# Substitutions in a minibinder against a lipocalin-like protein

The target is a lipocalin-like domain-containing protein from Alphaproteobacteria.

Target sequence: MSVLGKWRIVELPGYEDDYADMVEPAYILFEKGRGEFAFGCVTGAFAGGAGHGSDRAAIAFDWNGNDELDPVCGFGSAELQADGSLRGEIRVHRGDEIRFIARRWPTFSTPC

Starting binder: MKKIYNFWISIKRKGNEVTFKNFYAEFDENGKLKILKISIITVTLSDEEYEEFKKSKEERIKNYYELMKKIKKQ

Co-folded model of the target and the binder:
């Protein structure tokens, strides 16, 4: 299993339930050689990242982005869990450490 | 008492153009939602207008939380 792909952020522990999706449905994306995320008013992007563990089950990265229109930067990490979820953190330089819990981005399902 | 929400959250900036998400909502005196309009708007801001916008961040986020709570009560 790999961290590559798009992940739906379903929880930011310690934050109001509605915060994550304030601007857009919260997510983090890992691609070969790049990544990006958005939750609440925060967006970030990174080039590459240092993979860890078998089959890149964990990753760490330095990112640049914005909190609304304020330029921000920081460190992030994520690790695959045994249940298939992703857990990680986004640390904002001179700011908060924001933990997140994510699941693979939902695929199209049959009509309800 | 009627309640009106009208606030903006910035999404992105490219040069002097800023894209916002605008939340507009009206509730009647009984707390029933009458109007909800969420729009994407791109405007040109000066550096002075940008700095003034930044000062209201905590208030705008508070308005967002209040609006979401009122919507959930419908």
């Amino acid at each position: 299993m790999s961290v590559l792909g798009k992940w739906r952020i379903v929880e930011l522990p310690g934050y109001e339930d509605d915060y994550a999706d304030m601007v857009e449905p919260a997510y983090i994306l890992f691609e070969k050689g790049r990544g990006e995320f958005a939750f609440g008013c925060v967006t970030g992007a990174f080039a590459g990242g240092a993979g860890h563990g078998s089959d890149r089950a964990a990753i760490a990265f330095d990112w640049n982005g914005n909190d609304e229109l304020d330029p921000v930067c920081g460190f992030g990490s994520a690790e695959l869990q045994a249940d298939g979820s992703l857990r990680g953190e986004i640390r904002v330089h001179r700011g908060d450490e924001i933990r997140f819990i994510a699941r693979r981005w939902p695929t199209f399902s049959t009509p309800c | 008492m009627k309640k009106i929400y009208n606030f903006w959250i910035s999404i992105k900036r490219k040069g002097n153009e800023v894209t916002f998400k605008n939340f507009y909502a009206e509730f009647d005196e009984n707390g029933k939602l009458k109007i909800l309009k969420i729009s994407i708007i791109t405007v040109t801001l000066s550096d002075e207008e940008y700095e003034e916008f930044k000062k209201s961040k905590e208030e705008r986020i508070k308005n967002y939380y209040e609006l979401m709570k009122k919507i959930k009560k419908q």

Every structure and binding outcome here is a computer prediction, not a measurement.

## Step 1: p.Lys21Tyr/p.Tyr65Phe

Q: Binder Lys21, on strand 2, hydrogen-bonds to the backbone of target Met22 and Val23. Tyr65, on the binder's helix, rests against target Glu16 and Tyr19. What happens when they become tyrosine and phenylalanine?

A: The variant scores far below the starting design and cannot be placed reliably on the target. Losing the lysine's hydrogen bonds may matter, but either substitution could be responsible.

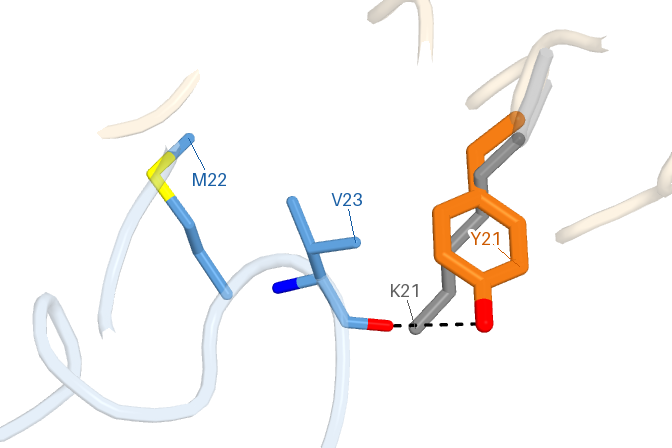
The p.Lys21Tyr site, with the old side chain gray, the new one orange, and target Met22 and Val23 blue. Throughout, dashed lines are the polar contacts of just the one model drawn; a bond that most other predictions lack is treated as absent in the text.

## Step 2: p.Lys12Ser

Q: Binder Lys12, on strand 1, only grazes target Leu69. What does serine do here?

A: It is predicted to be neutral, so the starting design remains the current lead. Serine makes no lasting target contact, suggesting that the lysine contributes little.

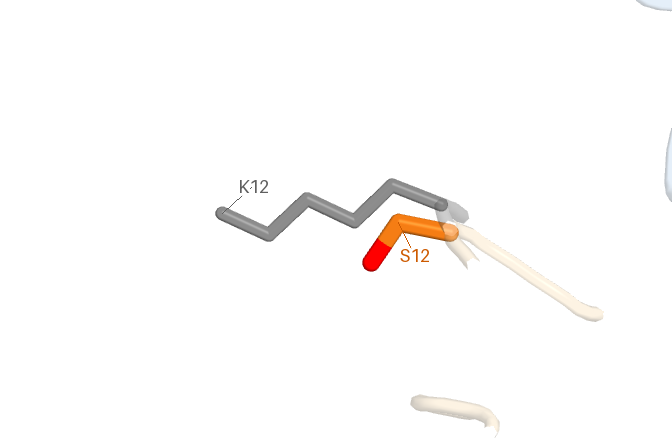
The p.Lys12Ser site, with no target residue close enough to draw.

## Step 3: p.Lys12Trp/p.Tyr64His

Q: On the binder's helix, Tyr64 hydrogen-bonds to the backbone of target Asp18 and lies against Asp18 and Met22. What if it becomes histidine while the binder's peripheral Lys12 becomes tryptophan?

A: The pair is predicted to destabilize the complex severely, leaving no dependable binding geometry. Histidine may be too short to keep the hydrogen bond, though the bulky tryptophan could also interfere.

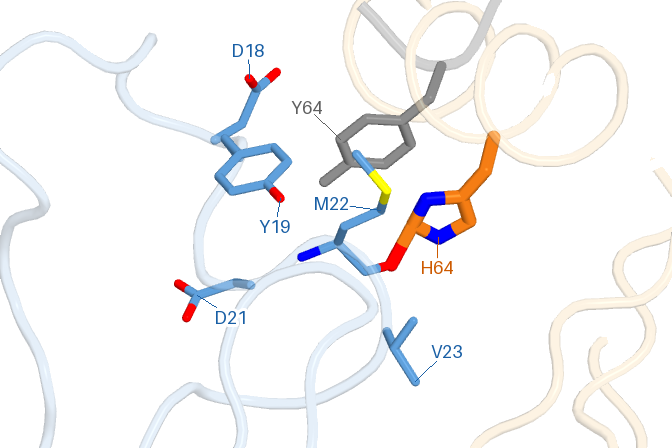
The p.Tyr64His site with target residues including Asp18 and Met22.

## Step 4: p.Ile9Leu

Q: Binder Ile9, on strand 1, sits against target Met22. How does its isomer leucine compare?

A: This variant is predicted to bind far more weakly, and its placement is uncertain. Both residues are hydrophobic, so shape is the likely issue: isoleucine branches closer to the backbone, which suits strands and may fit Met22 better.

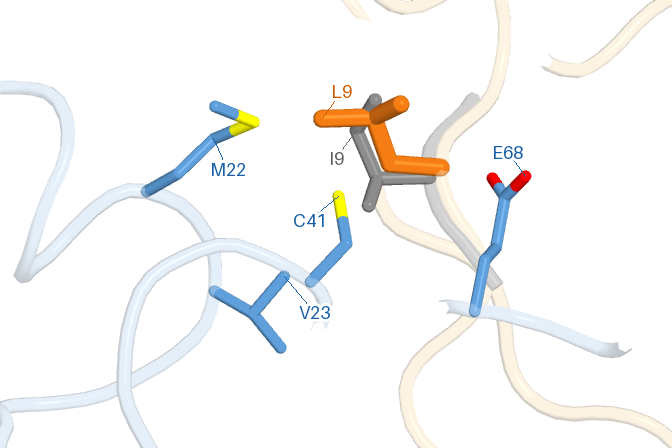
The p.Ile9Leu site with target Met22, Val23, Cys41 and Glu68.

## Step 5: p.Lys12Glu/p.Tyr65Arg

Q: Binder Lys12 skims target Leu69, while binder Tyr65 meets target Glu16 and Tyr19. What follows from substituting glutamate and arginine?

A: Together they are predicted to diminish binding. No trustworthy arrangement emerges, so the cause is unclear. Glutamate might be repelled by this acidic site, or arginine might fit poorly against target Tyr19.

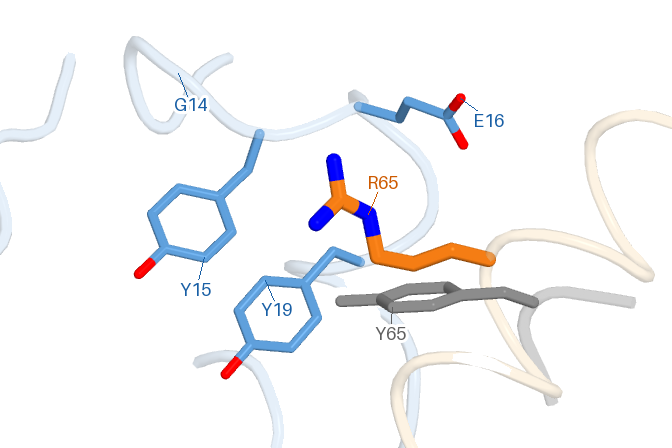
The p.Tyr65Arg site with target Gly14, Tyr15, Glu16 and Tyr19.

## Step 6: p.Trp8Tyr/p.Tyr65Leu

Q: Binder Trp8, on strand 1, has no persistent target contact, whereas binder Tyr65 touches target Glu16 and Tyr19. How do tyrosine and leucine fare in their places?

A: The pair is predicted to stabilize the complex, and this variant becomes the current lead. Binder Tyr8 stays out of steady contact, while Leu65 meets target Glu16, Asp18 and Tyr19. Elsewhere, binder Ile61 reaches target Tyr19 and binder Lys69 forms a salt bridge with target Glu16, although binder Val18 loses target Leu69. The smaller leucine may let the helix settle closer, but its effect cannot be separated from that of Tyr8.

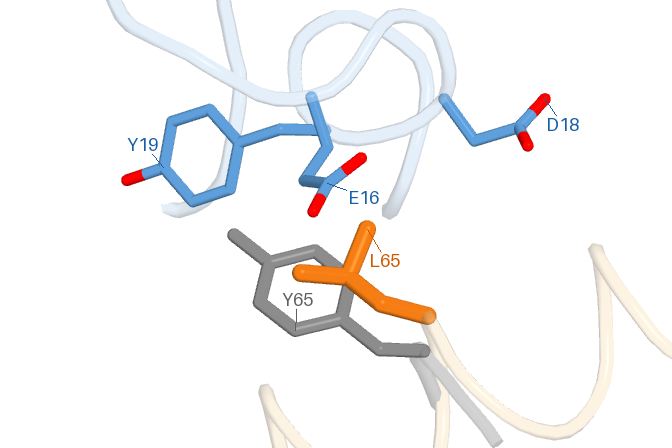
The p.Tyr65Leu site with target Glu16, Asp18 and Tyr19.

## Step 7: p.Leu65Ala

Q: Binder Leu65 now nestles against target Glu16, Asp18 and Tyr19. What if it is trimmed to alanine?

A: The substitution is predicted to be strongly deleterious, with no reliable docking. A lone methyl group probably cannot cover the surface that leucine does.

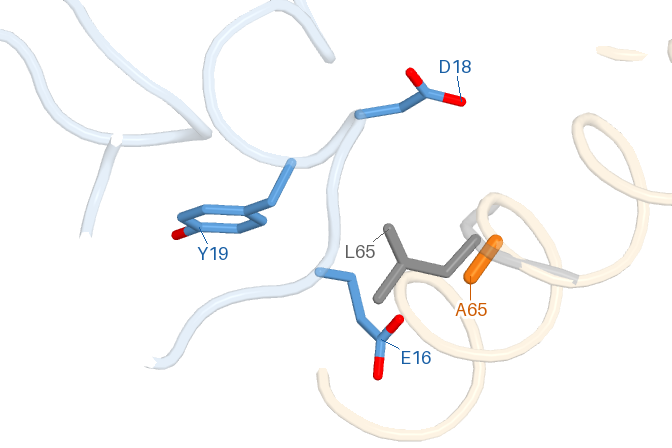
The p.Leu65Ala site with target Glu16, Asp18 and Tyr19.

## Step 8: p.Lys21Leu

Q: In the current lead, binder Lys21 hydrogen-bonds to the backbone of target Val23. What is the effect of leucine?

A: It scores below the current lead. Leucine only brushes target Met22, and its side chain cannot donate a hydrogen bond, which likely explains the drop.

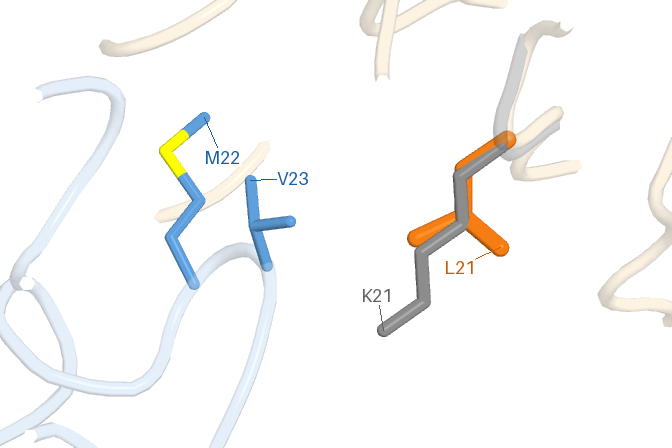
The p.Lys21Leu site with target Met22 and Val23.

## Step 9: p.Phe23Gly/p.Tyr64Val

Q: Binder Phe23, on strand 2, makes glancing contact with target Met22, and binder Tyr64 engages target Asp18 and Met22. What if these rings give way to glycine and valine?

A: The variant is predicted to bind much more weakly, and its position on the target is unresolved. Valine lacks tyrosine's reach and hydroxyl, while glycine may loosen the binder's sheet. Either could contribute.

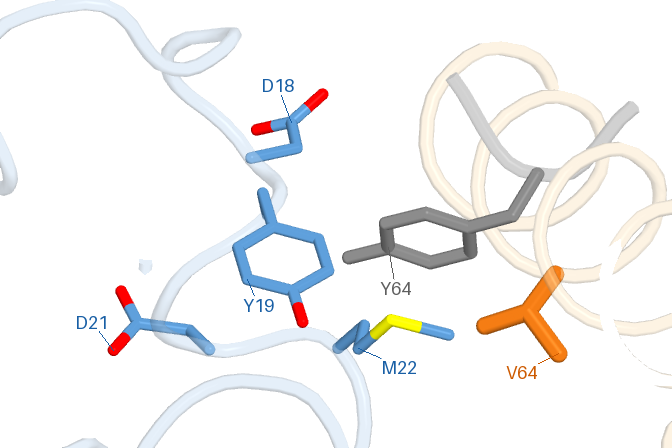
The p.Tyr64Val site with target Asp18, Tyr19, Asp21 and Met22.

## Step 10: p.Ser10Ala

Q: Binder Ser10, on strand 1, hydrogen-bonds to target Glu68 through both backbone and side chain, and touches target Leu69. What does removing its hydroxyl do?

A: Alanine is predicted to boost binding and joins the current lead. It keeps the backbone hydrogen bond and fits against target Glu68 and Leu69. The hydroxyl's bond may not have repaid the cost of shedding water.

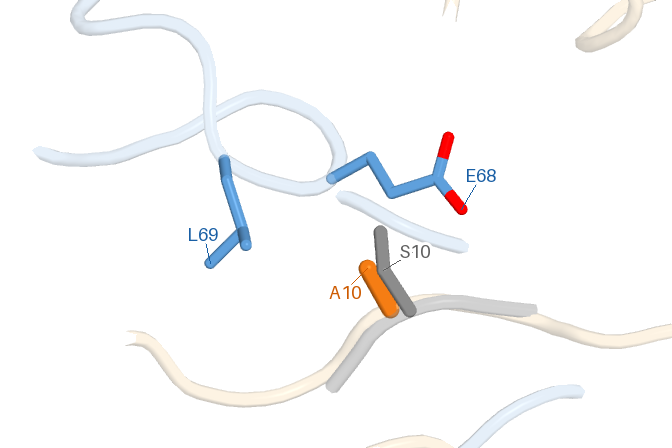
The p.Ser10Ala site with target Glu68 and Leu69.

## Step 11: p.Ile61Arg/p.Leu65Lys

Q: On the binder's helix, Ile61 contacts target Tyr19 and Met22, and Leu65 contacts target Glu16, Asp18 and Tyr19. How does positive charge at both positions fare?

A: The result scores far below the current lead. Binder Arg61 forms salt bridges with target Asp67 and Glu68 and touches Met22 and Cys41, while binder Lys65 keeps only target Glu16. Binder Arg13 also loses target Leu69. Neither new residue covers target Tyr19, which suggests that added salt bridges cannot replace nonpolar contact here.

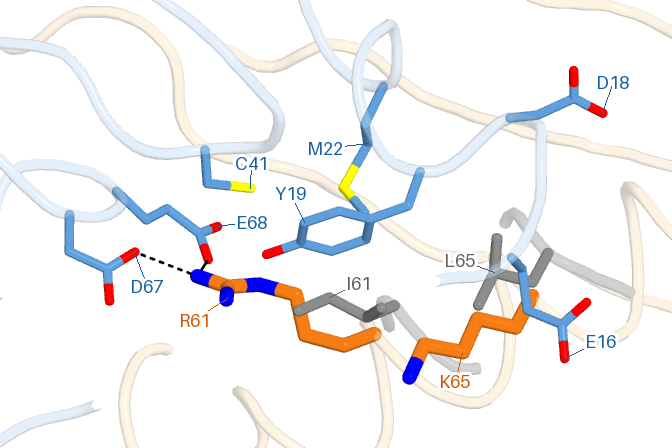
The p.Ile61Arg/p.Leu65Lys sites with target residues including Glu16, Tyr19, Asp67 and Glu68.

## Step 12: p.Lys54Ser/p.Leu65Phe

Q: Lys54, on the binder's helix, forms a salt bridge with target Asp70, and binder Leu65 adjoins target Glu16, Asp18 and Tyr19. What do serine and phenylalanine bring?

A: They are predicted to destabilize the complex greatly. Binder Ser54 has no stable target contact, and Phe65 keeps target Glu16 and Tyr19 but not Asp18. Binder Lys57 gains contact with target Glu68, while binder Ile61 loses target Tyr19. Both the missing salt bridge and the bulkier ring are plausible causes.

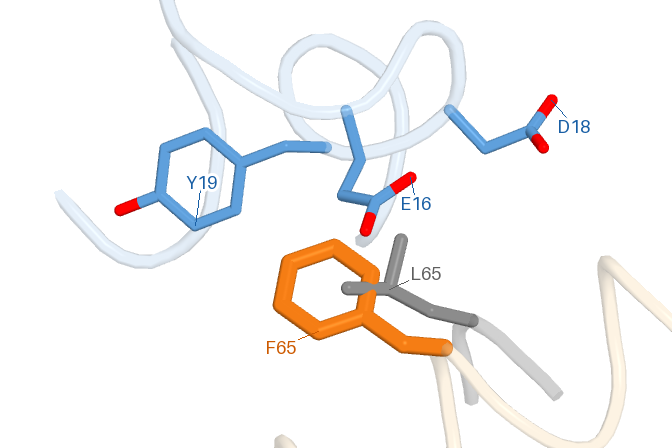
The p.Leu65Phe site with target Glu16, Asp18 and Tyr19.

## Step 13: p.Leu45Phe/p.Lys54Arg

Q: Binder Leu45 lies in a loop without lasting target contact, while binder Lys54 pairs with target Asp70. What if they become phenylalanine and arginine?

A: The combination is predicted to be beneficial, and both substitutions enter the current lead. Binder Arg54 keeps the salt bridge, and Phe45 remains off the interface. Binder Tyr50 gains hydrogen bonds to target Asp70 and the Leu69 backbone, and binder Val18 regains target Leu69. Either substitution might help seat the binder against this stretch.

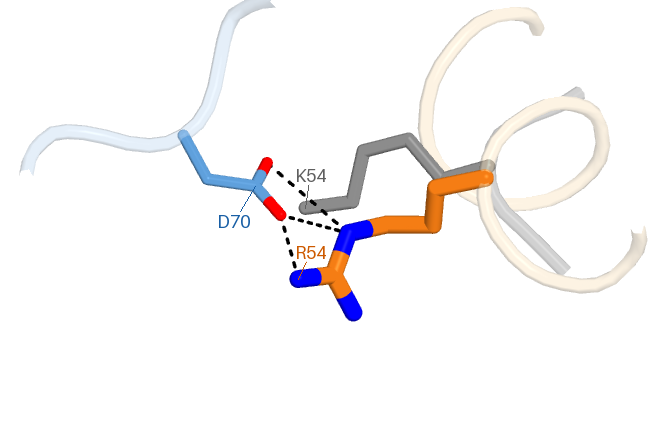
The p.Lys54Arg site with target Asp70.

## Step 14: p.Ile9Tyr/p.Lys57Tyr

Q: Binder Ile9 touches target Met22 and Glu68. Lys57, on the binder's helix, touches target Cys41 and forms a salt bridge with Asp67. What happens with tyrosine at both?

A: The pair is predicted to diminish binding sharply, and no credible bound arrangement emerges. A ring may crowd position 9, already sensitive to leucine, and tyrosine at 57 cannot form the salt bridge.

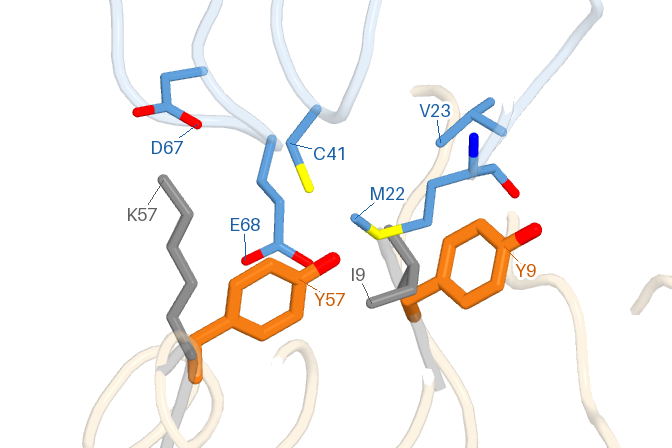
The p.Ile9Tyr/p.Lys57Tyr variant overlaid on the earlier design's pose, with target Met22, Val23, Cys41, Asp67 and Glu68.

## Step 15: p.Arg54Glu/p.Tyr64Phe

Q: Binder Arg54 pairs with target Asp70, and binder Tyr64 hydrogen-bonds to the backbone of target Asp18. What comes of reversing the former's charge and removing the latter's hydroxyl?

A: This is predicted to be highly deleterious, leaving the binder's placement in doubt. Glutamate probably repels target Asp70, and phenylalanine cannot supply the hydroxyl's bond, but their separate effects are unknown.

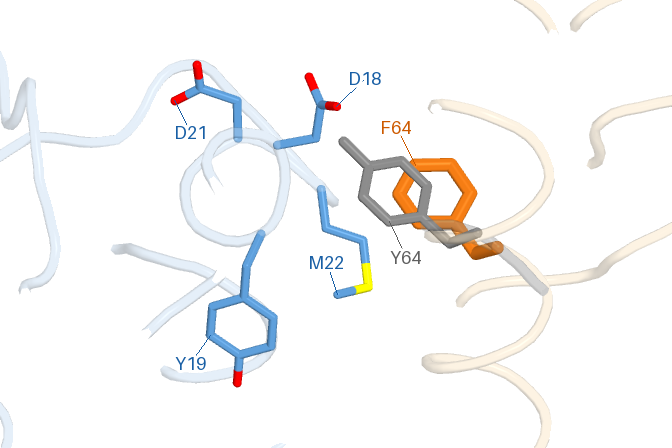
The p.Tyr64Phe site overlaid on the earlier design's pose, with target Asp18, Tyr19, Asp21 and Met22.

## Step 16: p.Ala10Pro

Q: Binder Ala10 lies against target Glu68 and Leu69, and its backbone hydrogen-bonds to Glu68. How does proline compare?

A: The variant is predicted to bind more weakly. Proline still touches both residues, but the hydrogen bond disappears and nearby contacts shift. Its lack of a backbone NH is the likely reason.

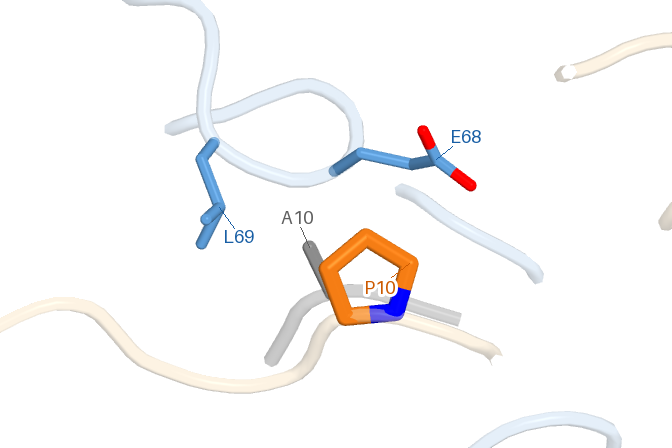
The p.Ala10Pro site with target Glu68 and Leu69.

## Step 17: p.Lys57Ala/p.Tyr64Ile

Q: Binder Lys57 engages target Cys41 and Asp67, while binder Tyr64 engages target Asp18 and Met22. What do alanine and isoleucine do there?

A: The variant scores far below the current lead. Binder Ala57 merely grazes target Glu68, binder Ile64 retains only target Met22, and neighbouring contacts rearrange. Losing the salt bridge to Asp67, the hydrogen bond to Asp18, or both probably accounts for the drop.

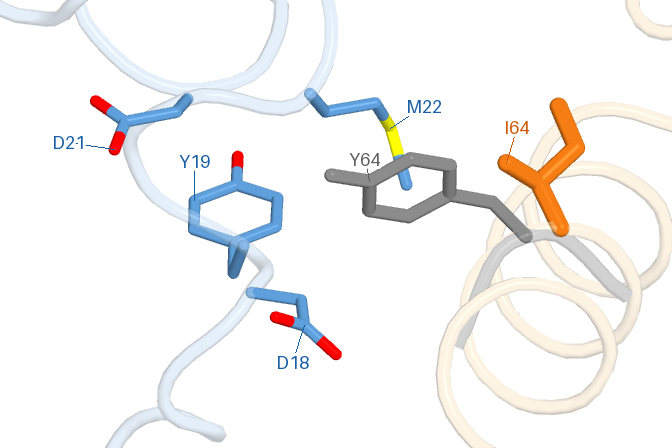
The p.Tyr64Ile site with target Asp18, Tyr19, Asp21 and Met22.

## The resulting design

The best design comes from step 13 and carries p.Trp8Tyr/p.Ser10Ala/p.Leu45Phe/p.Lys54Arg/p.Tyr65Leu. It scores far above the starting design, and its interface is modelled with confidence.

Final binder: MKKIYNFYIAIKRKGNEVTFKNFYAEFDENGKLKILKISIITVTFSDEEYEEFRKSKEERIKNYLELMKKIKKQ

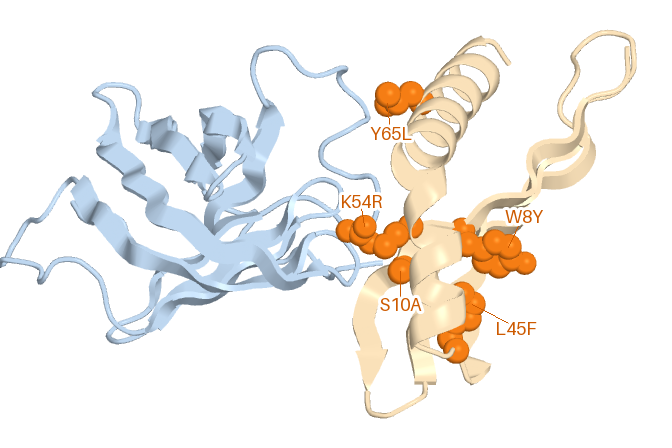
The whole final complex, with the target pale blue, the binder pale orange and the substituted side chains as orange spheres.

## What this target wants from a binder

The predictions favor a closely fitted nonpolar centre over target Tyr19 and Met22, built from binder Ile9, Ile61 and Leu65. Beside them, binder Tyr64 supplies a ring for target Met22 and a hydroxyl for the Asp18 backbone. Single substitutions support Ile9 and Leu65, whereas the evidence for Ile61 and Tyr64 comes from paired ones.

They also favor hydrogen bonds involving backbone atoms: a small alanine at binder position 10, with its NH available to target Glu68, and lysine at 21 reaching target Met22 and Val23. Binder Tyr50 adds bonds to target Leu69 and Asp70. Around the centre, positive side chains match the acidic surface, with binder Arg54, Lys57, Arg60, Lys69 and Lys72 pairing with target Asp70, Asp67, Glu68, Glu16 and Asp18, respectively.

In the binder, the predictions argue against leucine at 9 or 21, proline at 10 and alanine at 65. With less certainty about individual causes, they also disfavor charge at 61 and 65, aromatic rings at 65, replacing Tyr64, and giving up the positive charge at 54 or 57.